Walking a minibinder across a mixed greasy and charged protein surface

The target is the abasic site processing protein from Clostridia, and the binder is a minibinder of 69 residues. Proteins of this family act on abasic sites in single-stranded DNA. The patch considered here poses a mixed chemical problem. Nonpolar and aromatic residues (Met1, Phe34, Pro35, Ile66, Ile67, Trp99) lie among many positively charged ones (Lys37, Lys64, Arg70, Lys77, Lys106, Lys108). A binder has to cover the first group without leaving the second unpaired. Every structure and every outcome below is computed, not measured in an experiment, so whether any of these designs really binds is unknown.

Target sequence: MCGSFLLMALYSDLFKYYSIDGDATGAHEPGDFFPNKRAPIIIDAGKRTLQYAKWGFLHSHKGKLIINARAESVMSKPMFKDSFLYRRCVIPANFFYEWKQEEGRKVKHKIGLRNEQLISLGGIYKMTLDENSRKQATFVIITTEANEQLKTIHHRMPLIIRNDQLELWLNNRTPQRQIMNILANDAYEDSFFSEEITDSKRDSKDDKDDKLGQMSLF

Starting binder sequence: MIVYDRSEEEIQEEYPGAEIIYLDDDDDDDEDDLKDLAIQIAEAAKNNGYDVKGVYKDGDDFFVVLLKQ

A model of the two together, with the target as the first chain:
């Protein structure tokens, strides 16, 4: 299950990388994103735009969130079907996170692509109303079985859209068969790197460009 | 990090202004998947400077309680 991702790219970087058409005003702080927070997504509802959308679909009147959609059932679940057919998006990330089970503990891994600056996570979105009756977009991330490289970390992975698939994925008129092919064939192989994360990584901004760590005064 | 049987109303009284991220399944009834997801969210929130009050269980559901520091 994908429950968080890192985005360091700024609004202006995303505008260029995705060839955004038109003015979308907004900003985000670089850092980790998690459910119920707004994140930048890329959609194409006639033209390619960047929107700020909240992560999670409301499943009930109690405000409960669904944050992922399994690719194996996305067409069979009423909550996902129309969004999958007509409202696909990508969620830009530099890295995503997974937790690996190791001998009674969970170990956090940061996962990225070796040869790409950004990962386009595959998702679906819908328009809803917020608590003030104003329109907002919400999204979920599609997940698949992990490929051979990533299954050593976790049995699921987010759907990743290749750059040469962006137009087909985003276009709301793409025929269903072509969209389903993207679900089946789109995991990168041997293109990922992973890095184990420890608690000391959250203090890395206190490190100065010192020579060796022993010369640093912490 | 787990997990006290507490109602959402009790939490809102104890931590006024807290954000509650209440998770639901997508027709999969695997309690361990929801628990792992709640722990992931709590960890991400902590790394973003939120004061995470805990991960809570309410029946088969999980929710995360956090305050902005």
């Amino acid at each position: 299950m994908c429950g968080s991702f890192l985005l360091m790219a700024l609004y202006s970087d995303l505008f260029k990388y995705y060839s955004i058409d038109g003015d979308a005003t907004g900003a985000h702080e670089p850092g980790d994103f998690f459910p119920n927070k707004r994140a930048p997504i890329i959609i194409d509802a006639g033209k390619r735009t960047l929107q700020y959308a909240k992560w999670g679909f409301l499943h009930s009147h109690k405000g409960k969130l669904i944050i992922n959609a399994r690719a194996e059932s996305v067409m069979s679940k009423p909550m996902f079907k129309d969004s999958f057919l007509y409202r696909r998006c990508v969620i830009p990330a530099n890295f995503f996170y997974e937790w690996k089970q190791e001998e009674g503990r969970k170990v956090k891994h940061k996962i990225g692509l070796r040869n790409e600056q950004l990962i386009s996570l595959g998702g679906i979105y819908k328009m809803t109303l917020d608590e003030n009756s104003r329109k907002q977009a919400t999204f979920v991330i599609i997940t698949t079985e992990a490929n051979e490289q990533l299954k050593t970390i976790h049995h699921r992975m987010p759907l990743i859209i290749r750059n040469d698939q962006l137009e087909l994925w985003l276009n709301n008129r793409t025929p269903q068969r072509q969209i389903m092919n993207i679900l089946a064939n789109d995991a990168y192989e041997d293109s990922f790197f992973s890095e184990e994360i420890t608690d000391s990584k959250r203090d890395s901004k206190d490190d100065k460009d010192d020579k060796l760590g022993q010369m640093s005064l912490f | 990090m787990i997990v006290y049987d507490r109602s959402e109303e009790e939490i809102q009284e104890e931590y006024p202004g807290a954000e509650i991220i209440y998770l639901d399944d997508d027709d999969d009834d695997d309690e361990d998947d929801l628990k792992d997801l709640a722990i992931q969210i709590a960890e991400a929130a902590k790394n973003n400077g939120y004061d995470v009050k805990g991960v809570y269980k309410d029946g088969d559901d999980f929710f995360v309680v956090l305050l902005k520091q």

The starting binder meets the target mainly through one strand, the acidic loop after it, and a long helix. On the strand, Glu19 bonds to target Asn36 and Lys37, Ile21 covers Phe34, Pro35 and Asn36, and Tyr22 rests on Lys64. In the loop, Asp24 reaches His59, Asp26 pairs with Lys77, and Asp28 lies against Arg70. On the helix, Asp33 and Asp36 pair with Arg70 and Lys106, Leu37 covers Met1 and Ile67, Gln40 and Glu43 lie against Trp99, and Ala44 and Ala45 sit on Phe34. This design is the first current lead. Each candidate changes the lead of the moment, and a substitution is kept only if the candidate is predicted to be better.

The first candidate carries two substitutions, E19D and D25E. Glu19, on the strand, makes a hydrogen bond to target Asn36 and a salt bridge with target Lys37. Asp25, in the loop, has no steady partner. Both changes keep the negative charge and alter only side-chain length. Next to the current lead, this pair is predicted to bind the target worse. Asp19 holds neither Asn36 nor Lys37, Glu25 still touches nothing steadily, and Ile21 loses Phe34, although Asp26 now lies against Arg70. The shorter acid at 19 probably falls short of its partners. The lead is unchanged.

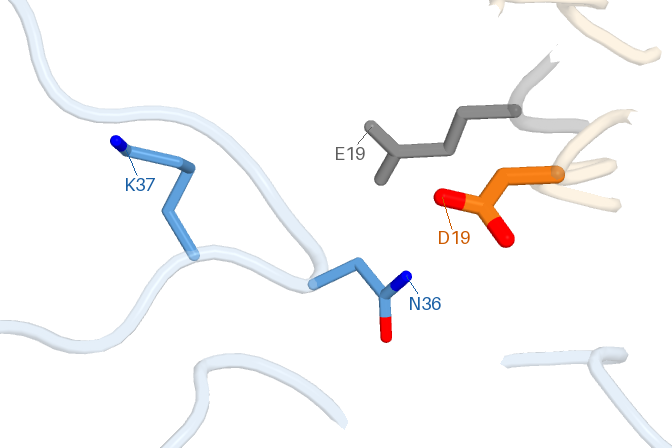
Close-up of E19D with target residues Asn36 and Lys37; the old side chain is gray, the new one orange and the target blue. The close-ups each come from a single predicted structure, whose polar contacts are dashed; the text follows the consensus of the predictions, so the two can differ.

The next candidate is A45S. Ala45 sits on the helix, its small nonpolar side chain against the ring of target Phe34. Serine is nearly the same size but adds a hydroxyl group. Scored A45S. Verdict: a predicted loss. Ser45 still rests on Phe34, but Ile21 lets go of that ring and Leu37 lets go of target Met1. A likely reason is that a polar group gains little against an aromatic ring. Alanine stays in the lead.

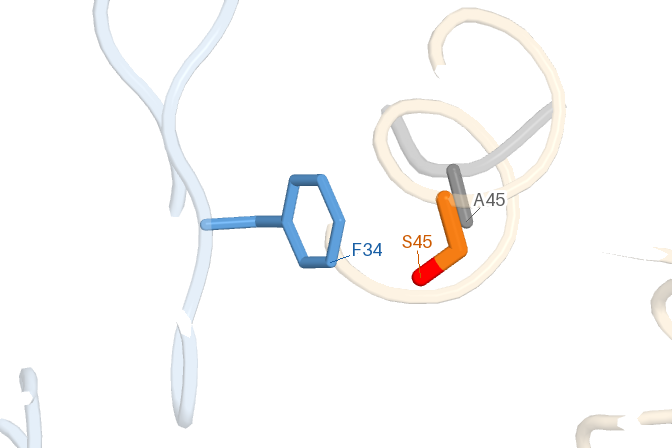
Close-up of A45S with target residue Phe34.

The same position changes again in A45F, now together with L66I. Phenylalanine offers target Phe34 a much larger partner than alanine does. Leu66, on the third strand, makes only marginal contact with Phe34. Here the pair lowers predicted binding. Phe45 does lie on Phe34, but the whole binder settles differently: Ile21 trades Phe34 and Asn36 for Leu65, Glu19 loses its salt bridge with Lys37, and Ile66 has no steady contact. Asp33 gains a hydrogen bond to His155. The bulk of the new ring may be what displaces the binder, though L66I came along and cannot be ruled out. The lead stands.

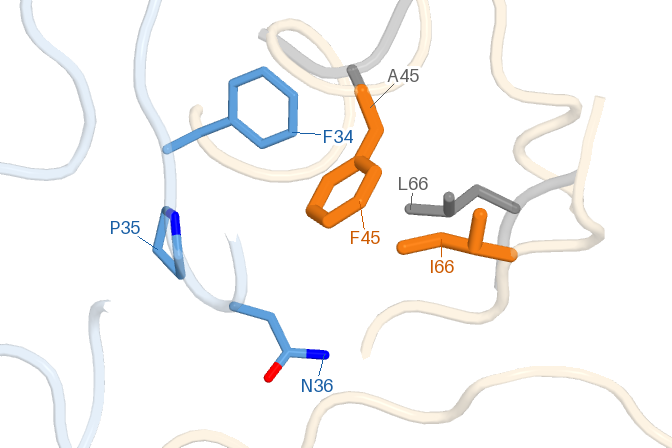
Close-up of A45F and L66I with target residues Phe34, Pro35 and Asn36.

Now E19Q is paired with I41V. Glutamine matches glutamate in length but has no charge, so it tests what the charge at 19 is worth beside Asn36 and Lys37. Ile41, on the helix, lies against target Pro35, and valine is slightly smaller. Next to the current lead, this candidate is predicted to be the weaker binder. Gln19 makes only slight contact with Asn36 and has lost Lys37, while Val41 covers both Phe34 and Pro35. In the loop, Asp26 gives up its salt bridge with Lys77 and instead contacts Arg70. The missing charge at 19 is a plausible cause, but the two substitutions are not separated. Neither is kept.

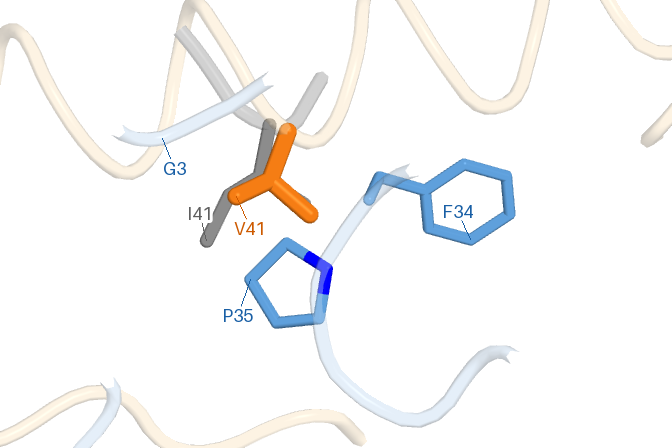
Close-up of I41V with target residues Gly3, Phe34 and Pro35.

The following candidate replaces two acids with nonpolar residues, E19L and D36W. Glu19 has the partners already described, and Asp36, on the helix, forms a salt bridge with target Lys106. Scored together, the verdict is a predicted loss. Leu19 lies on Asn36 and Leu65, and Trp36 lies on Trp99 and Lys106, so both make contact. Yet the binder shifts, Ile21 leaves Phe34 and Asn36, and Asp24 loses its hydrogen bond to His59. New polar links to Lys62 and Lys64, from Gln12 and Glu8, do not make up for this. Giving up two negative charges beside lysines probably costs more than the added nonpolar surface returns. The lead is unchanged.

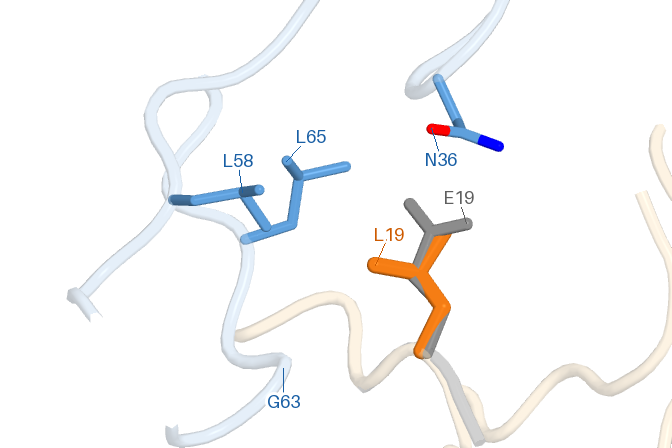
Close-up of E19L, with the old binder laid onto the new pose and target residues Asn36, Leu58, Gly63 and Leu65.

Y22W is a single substitution on the strand. Tyr22 lies over target Lys64, while its backbone pairs with the backbone of Leu65. Tryptophan is larger but still aromatic. Here Y22W keeps predicted binding steady. Trp22 makes the same contacts, and on the helix Asn47 picks up a hydrogen bond to target Asp32. One flat aromatic side chain seems able to stand in for another over this lysine. Without a gain, the lead keeps Tyr22.

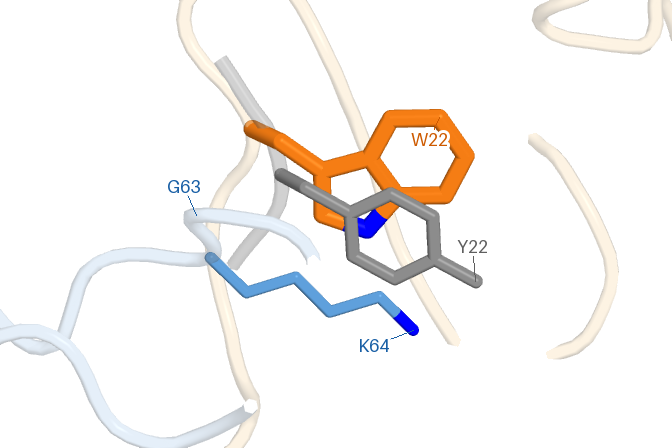
Close-up of Y22W with target residues Gly63 and Lys64.

One position back is I21K. Ile21 covers target Phe34, Pro35 and Asn36. Lysine replaces its branched nonpolar side chain with a long, positively charged one. Next to the current lead, the I21K variant is predicted to bind the target far worse. The model no longer places the binder with any confidence, so there are no new contacts to read. A charged group in place of a nonpolar one against Phe34 and Pro35 is the likely trouble. Ile21 remains.

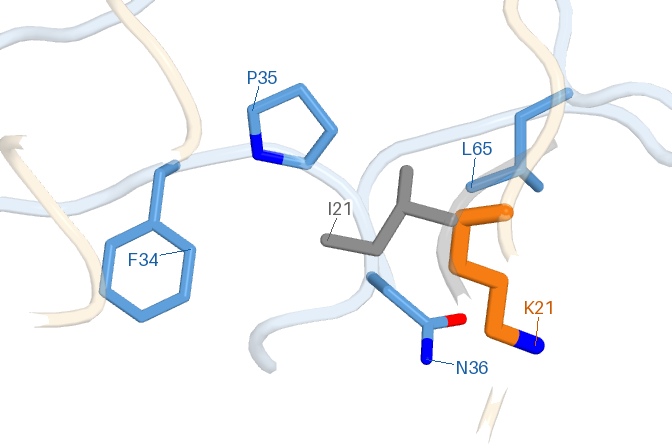
Close-up of I21K with target residues Phe34, Pro35, Asn36 and Leu65.

D24Y turns to the loop. Asp24 makes a hydrogen bond to target His59, lies against His59, Lys64 and Ile66, and pairs through its backbone with Leu65. Tyrosine gives up the charge for a large aromatic ring. Scored D24Y. Verdict: neutral, as predicted. Tyr24 keeps the packing and the backbone pairing but not the hydrogen bond to His59, and Asp28 moves off Arg70. The ring's extra surface may offset the lost polar contact. The lead keeps Asp24.

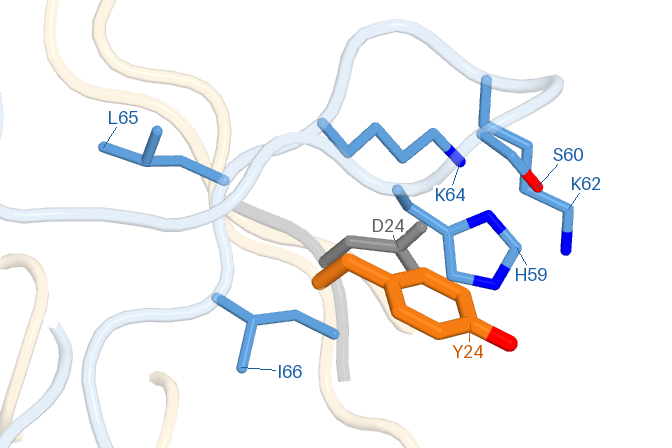
Close-up of D24Y with target residues His59, Ser60, Lys62, Lys64, Leu65 and Ile66.

Both of these strand and loop positions change in I21F with D24L. Phenylalanine keeps position 21 nonpolar but makes it bulkier, and leucine removes the charge at 24. Here the pair lowers predicted binding. Phe21 lies on Asn36 and Leu65 and no longer covers Phe34 or Pro35. Leu24 keeps the packing and backbone pairing of Asp24 without the hydrogen bond to His59. Asp25 gains a salt bridge with Arg70, while Asp26 loses the one with Lys77. The larger ring at 21 may fit poorly where isoleucine sat, but the two effects cannot be told apart. The lead stands.

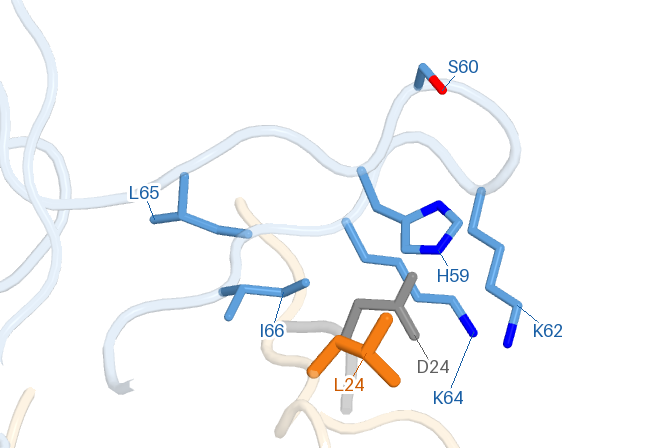
Close-up of D24L with target residues His59, Ser60, Lys62, Lys64, Leu65 and Ile66.

The next substitution is L37A, on the helix. Leu37 covers target Met1 and Ile67, and alanine cuts that nonpolar side chain down to a single methyl group. Next to the current lead, the L37A variant is predicted to bind the target better. Ala37 still touches Met1 but gives up Ile67. Around it, Leu34 now lies on Met1, Gln40 makes a hydrogen bond to the backbone of Ser4, and Asn47 makes one to Asp32. The smaller side chain may let its neighbors settle closer. L37A is carried forward, and this design is the new current lead.

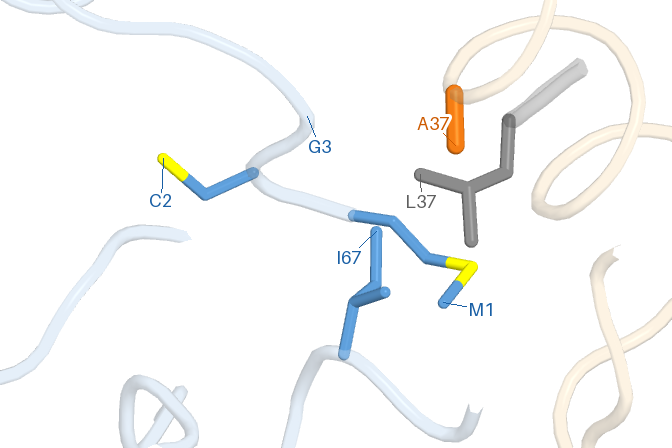
Close-up of L37A with target residues Met1, Cys2, Gly3 and Ile67.

On this new lead, L23M is combined with D24E. Leu23, on the strand, has only slight contact with target Leu65 and Ile67. Asp24 makes its usual contacts with His59, Lys64, Leu65 and Ile66, and glutamate lengthens it while keeping its charge. Scored as a pair, the verdict is a predicted loss. Met23 touches the same two residues just as lightly, and Glu24 reproduces every contact of Asp24, yet the binder shifts as a whole. The listed contacts do not explain the result. Both substitutions are dropped.

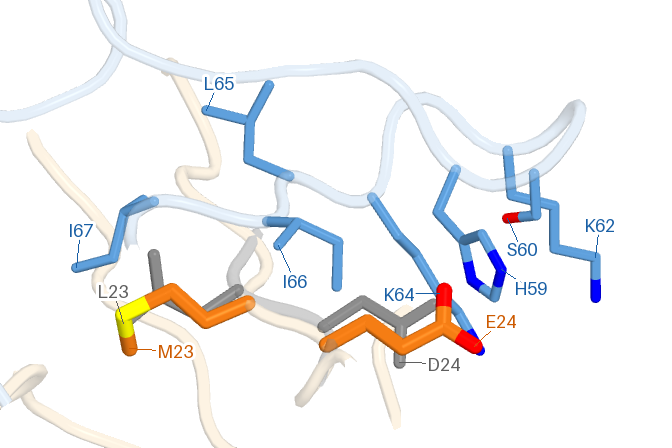
Close-up of L23M and D24E with target residues His59, Ser60, Lys62, Lys64, Leu65, Ile66 and Ile67.

M1S and L66M come next. The binder's own Met1 only grazes target Asp203, while Leu66 rests on Phe34. Serine is small and polar, and methionine is a flexible nonpolar replacement for leucine. Here the two together keep predicted binding steady. Ser1 has no steady contact, Met66 stays on Phe34, and Tyr50 moves off Lys37. That fits a first residue that contributed little and a nonpolar side chain exchanged for another. The lead is unchanged.

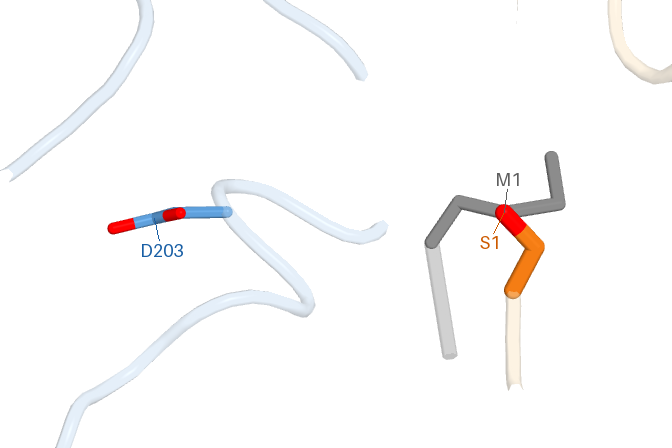
Close-up of M1S with target residue Asp203.

D24Y returns, this time with Q40Y. In the current lead, the side chain of Gln40 makes hydrogen bonds to the backbone of target Met1, Gly3 and Ser4, and it also lies against Gly3 and Trp99. Tyrosine there is larger and aromatic. Next to the current lead, this candidate is predicted to bind far worse. Tyr24 keeps all the contacts of Asp24, including the hydrogen bond to His59. Tyr40 keeps only Trp99, and nearby Asp29 and Asp33 come away from Met1. The loss of polar contacts at 40 looks like part of the cause, though the pair was tried only together. The lead keeps Asp24 and Gln40.

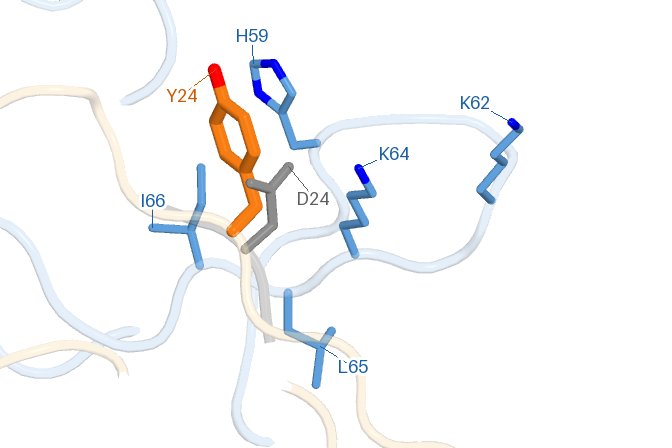
Close-up of D24Y with target residues His59, Lys62, Lys64, Leu65 and Ile66.

E8Q lies on the first helix, away from the main contact area. Glu8 has no steady target contact, and glutamine removes its charge. Scored E8Q. Verdict: neutral, by prediction. Gln8 brushes Lys62, while Asp33 loses its contacts with Met1 and Arg70. Little was at stake at position 8 itself, which fits the small effect. Glu8 stays.

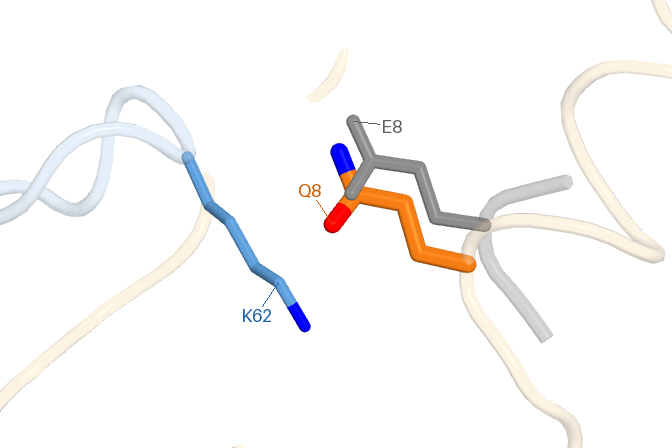
Close-up of E8Q with target residue Lys62.

Next, E43Q is paired with A45F. Glu43, on the helix, forms a salt bridge with target Lys108 but also sits near Asp199, which carries the same negative charge. Ala45 still rests on Phe34. Here the pair sharply lowers predicted binding. Gln43 loses Lys108 and only grazes Asp199. Phe45 stays on Phe34, but the binder shifts, Ile21 leaves Phe34 and Pro35 for Leu65, and Glu19 loses Lys37. Lost charge at 43 and added bulk at 45 could each contribute. Neither is kept.

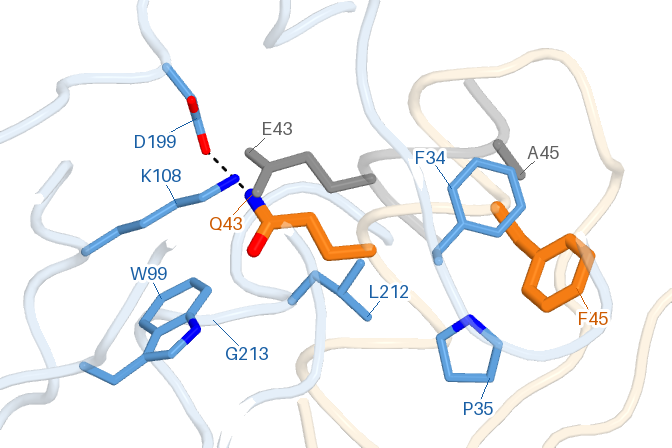
Close-up of E43Q and A45F with target residues Phe34, Pro35, Trp99, Lys108, Asp199, Leu212 and Gly213.

A45M changes position 45 alone. Methionine is nonpolar like alanine, but longer and flexible, and it faces the same Phe34 ring. Next to the current lead, the A45M variant is predicted to be a far worse binder. Met45 does touch Phe34, but the binder shifts, Ile21 loses Phe34, Glu19 loses Lys37, and Asp24 loses its hydrogen bond to His59. With no second substitution involved, the extra size is the likely culprit. Alanine stays.

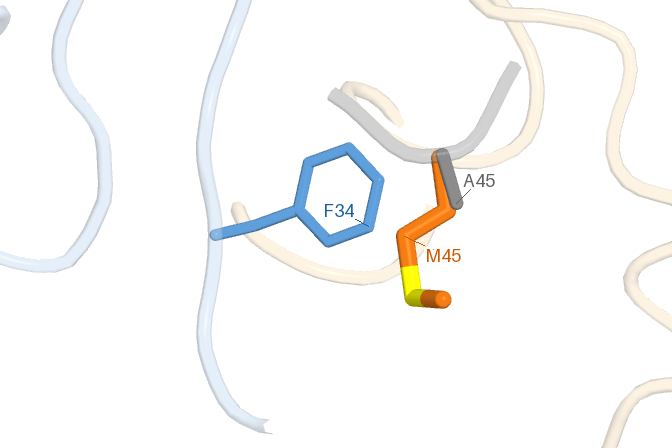
Close-up of A45M with target residue Phe34.

Two helix positions then change together, Q40L and E43D. Gln40 has its hydrogen bonds to the target backbone and its contacts with Gly3 and Trp99. Glu43 has its salt bridge with Lys108 and its uneasy neighbor Asp199. Leucine swaps polarity for nonpolar surface, and aspartate is a shorter acid. Scored as a pair, the verdict is a predicted gain. Leu40 gives up the hydrogen bonds but spreads over Gly3, Tyr97, Trp99 and Lys108. Asp43 keeps Lys108 and is no longer close to Asp199. Asp32 gains a salt bridge with Lys106, while Asp33 loses Arg70. Leucine's nonpolar surface probably suits the aromatic residues here, but the credit cannot be divided. Both are carried forward, giving a new current lead.

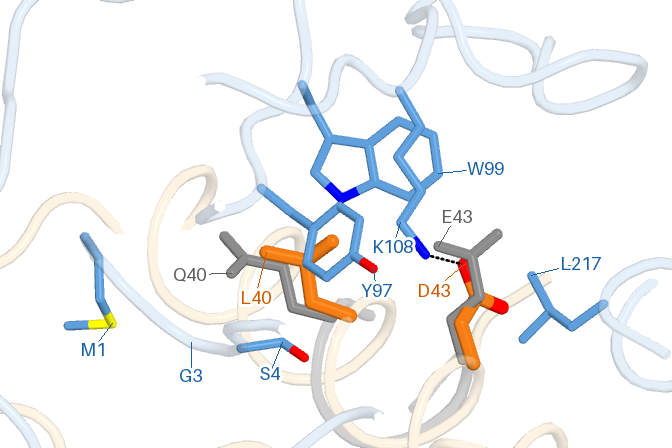
Close-up of Q40L and E43D with target residues Met1, Gly3, Ser4, Tyr97, Trp99, Lys108 and Leu217.

On this lead, A45M is tried once more. Ala45 still lies on Phe34, but its neighbors at 40 and 43 are different. Here A45M again lowers predicted binding, and by a large margin. Met45 stays on Phe34 and Ile41 gains Gly3, but the binder shifts and Ile21 loses Phe34, Pro35 and Asn36 together. As before, the longer side chain is probably too big for the space. Ala45 is retained.

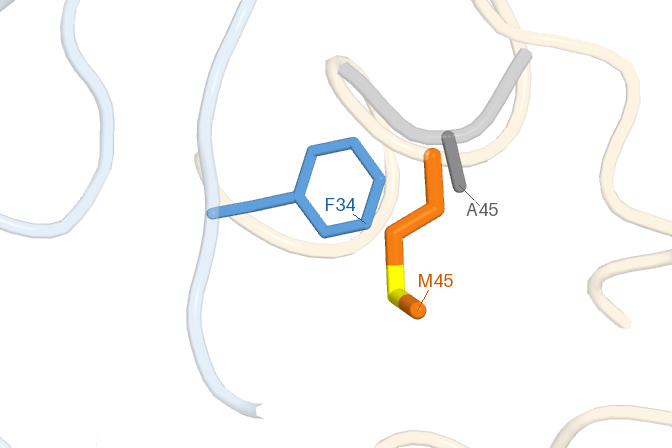
Close-up of A45M with target residue Phe34.

The best design overall is therefore the start with L37A, Q40L and E43D, and it is predicted to bind far better than the start.

Final binder sequence: MIVYDRSEEEIQEEYPGAEIIYLDDDDDDDEDDLKDAAILIADAAKNNGYDVKGVYKDGDDFFVVLLKQ

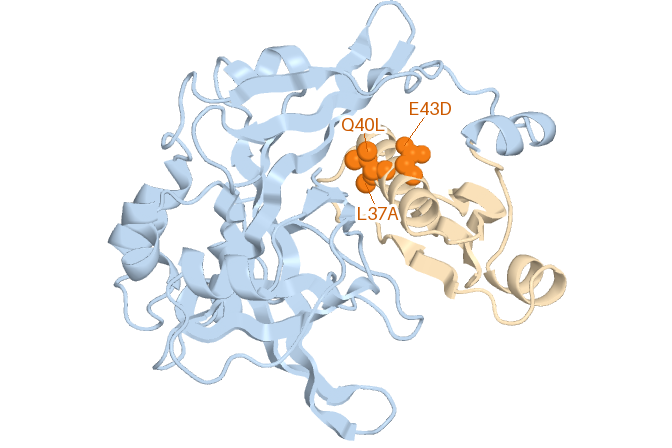
The whole final complex, target pale blue and binder pale orange, with the side chains that differ from the start shown as orange spheres.

What does this target want from a binder? The predictions favor a small nonpolar residue at 45 against target Phe34: serine, alone, and methionine, alone on two different leads, both did worse than alanine, and phenylalanine did worse in company. They favor isoleucine at 21 over Phe34 and Pro35. Lysine there was very costly, and phenylalanine was part of a losing pair. Position 37 does better with alanine than with leucine, so more nonpolar bulk is not always an advantage.

Near the lysines, acids are the safer choice. Glutamate at 19 faces Asn36 and Lys37, and aspartate, glutamine and leucine all appeared in losing pairs, though never alone. At 43, an acid that reaches Lys108 is favored, and at 36 aspartate pairs with Lys106; the evidence at both comes only from paired changes. Leucine at 40, beside Tyr97 and Trp99, belongs to a winning pair, while tyrosine there belongs to a badly losing one.

Some positions are forgiving. Tyrosine or tryptophan serves at 22 over Lys64, and at 24 tyrosine matched aspartate when tried alone. The main things to avoid are a positive charge at 21, extra bulk at 45, and the loss of acids that pair with the target's lysines.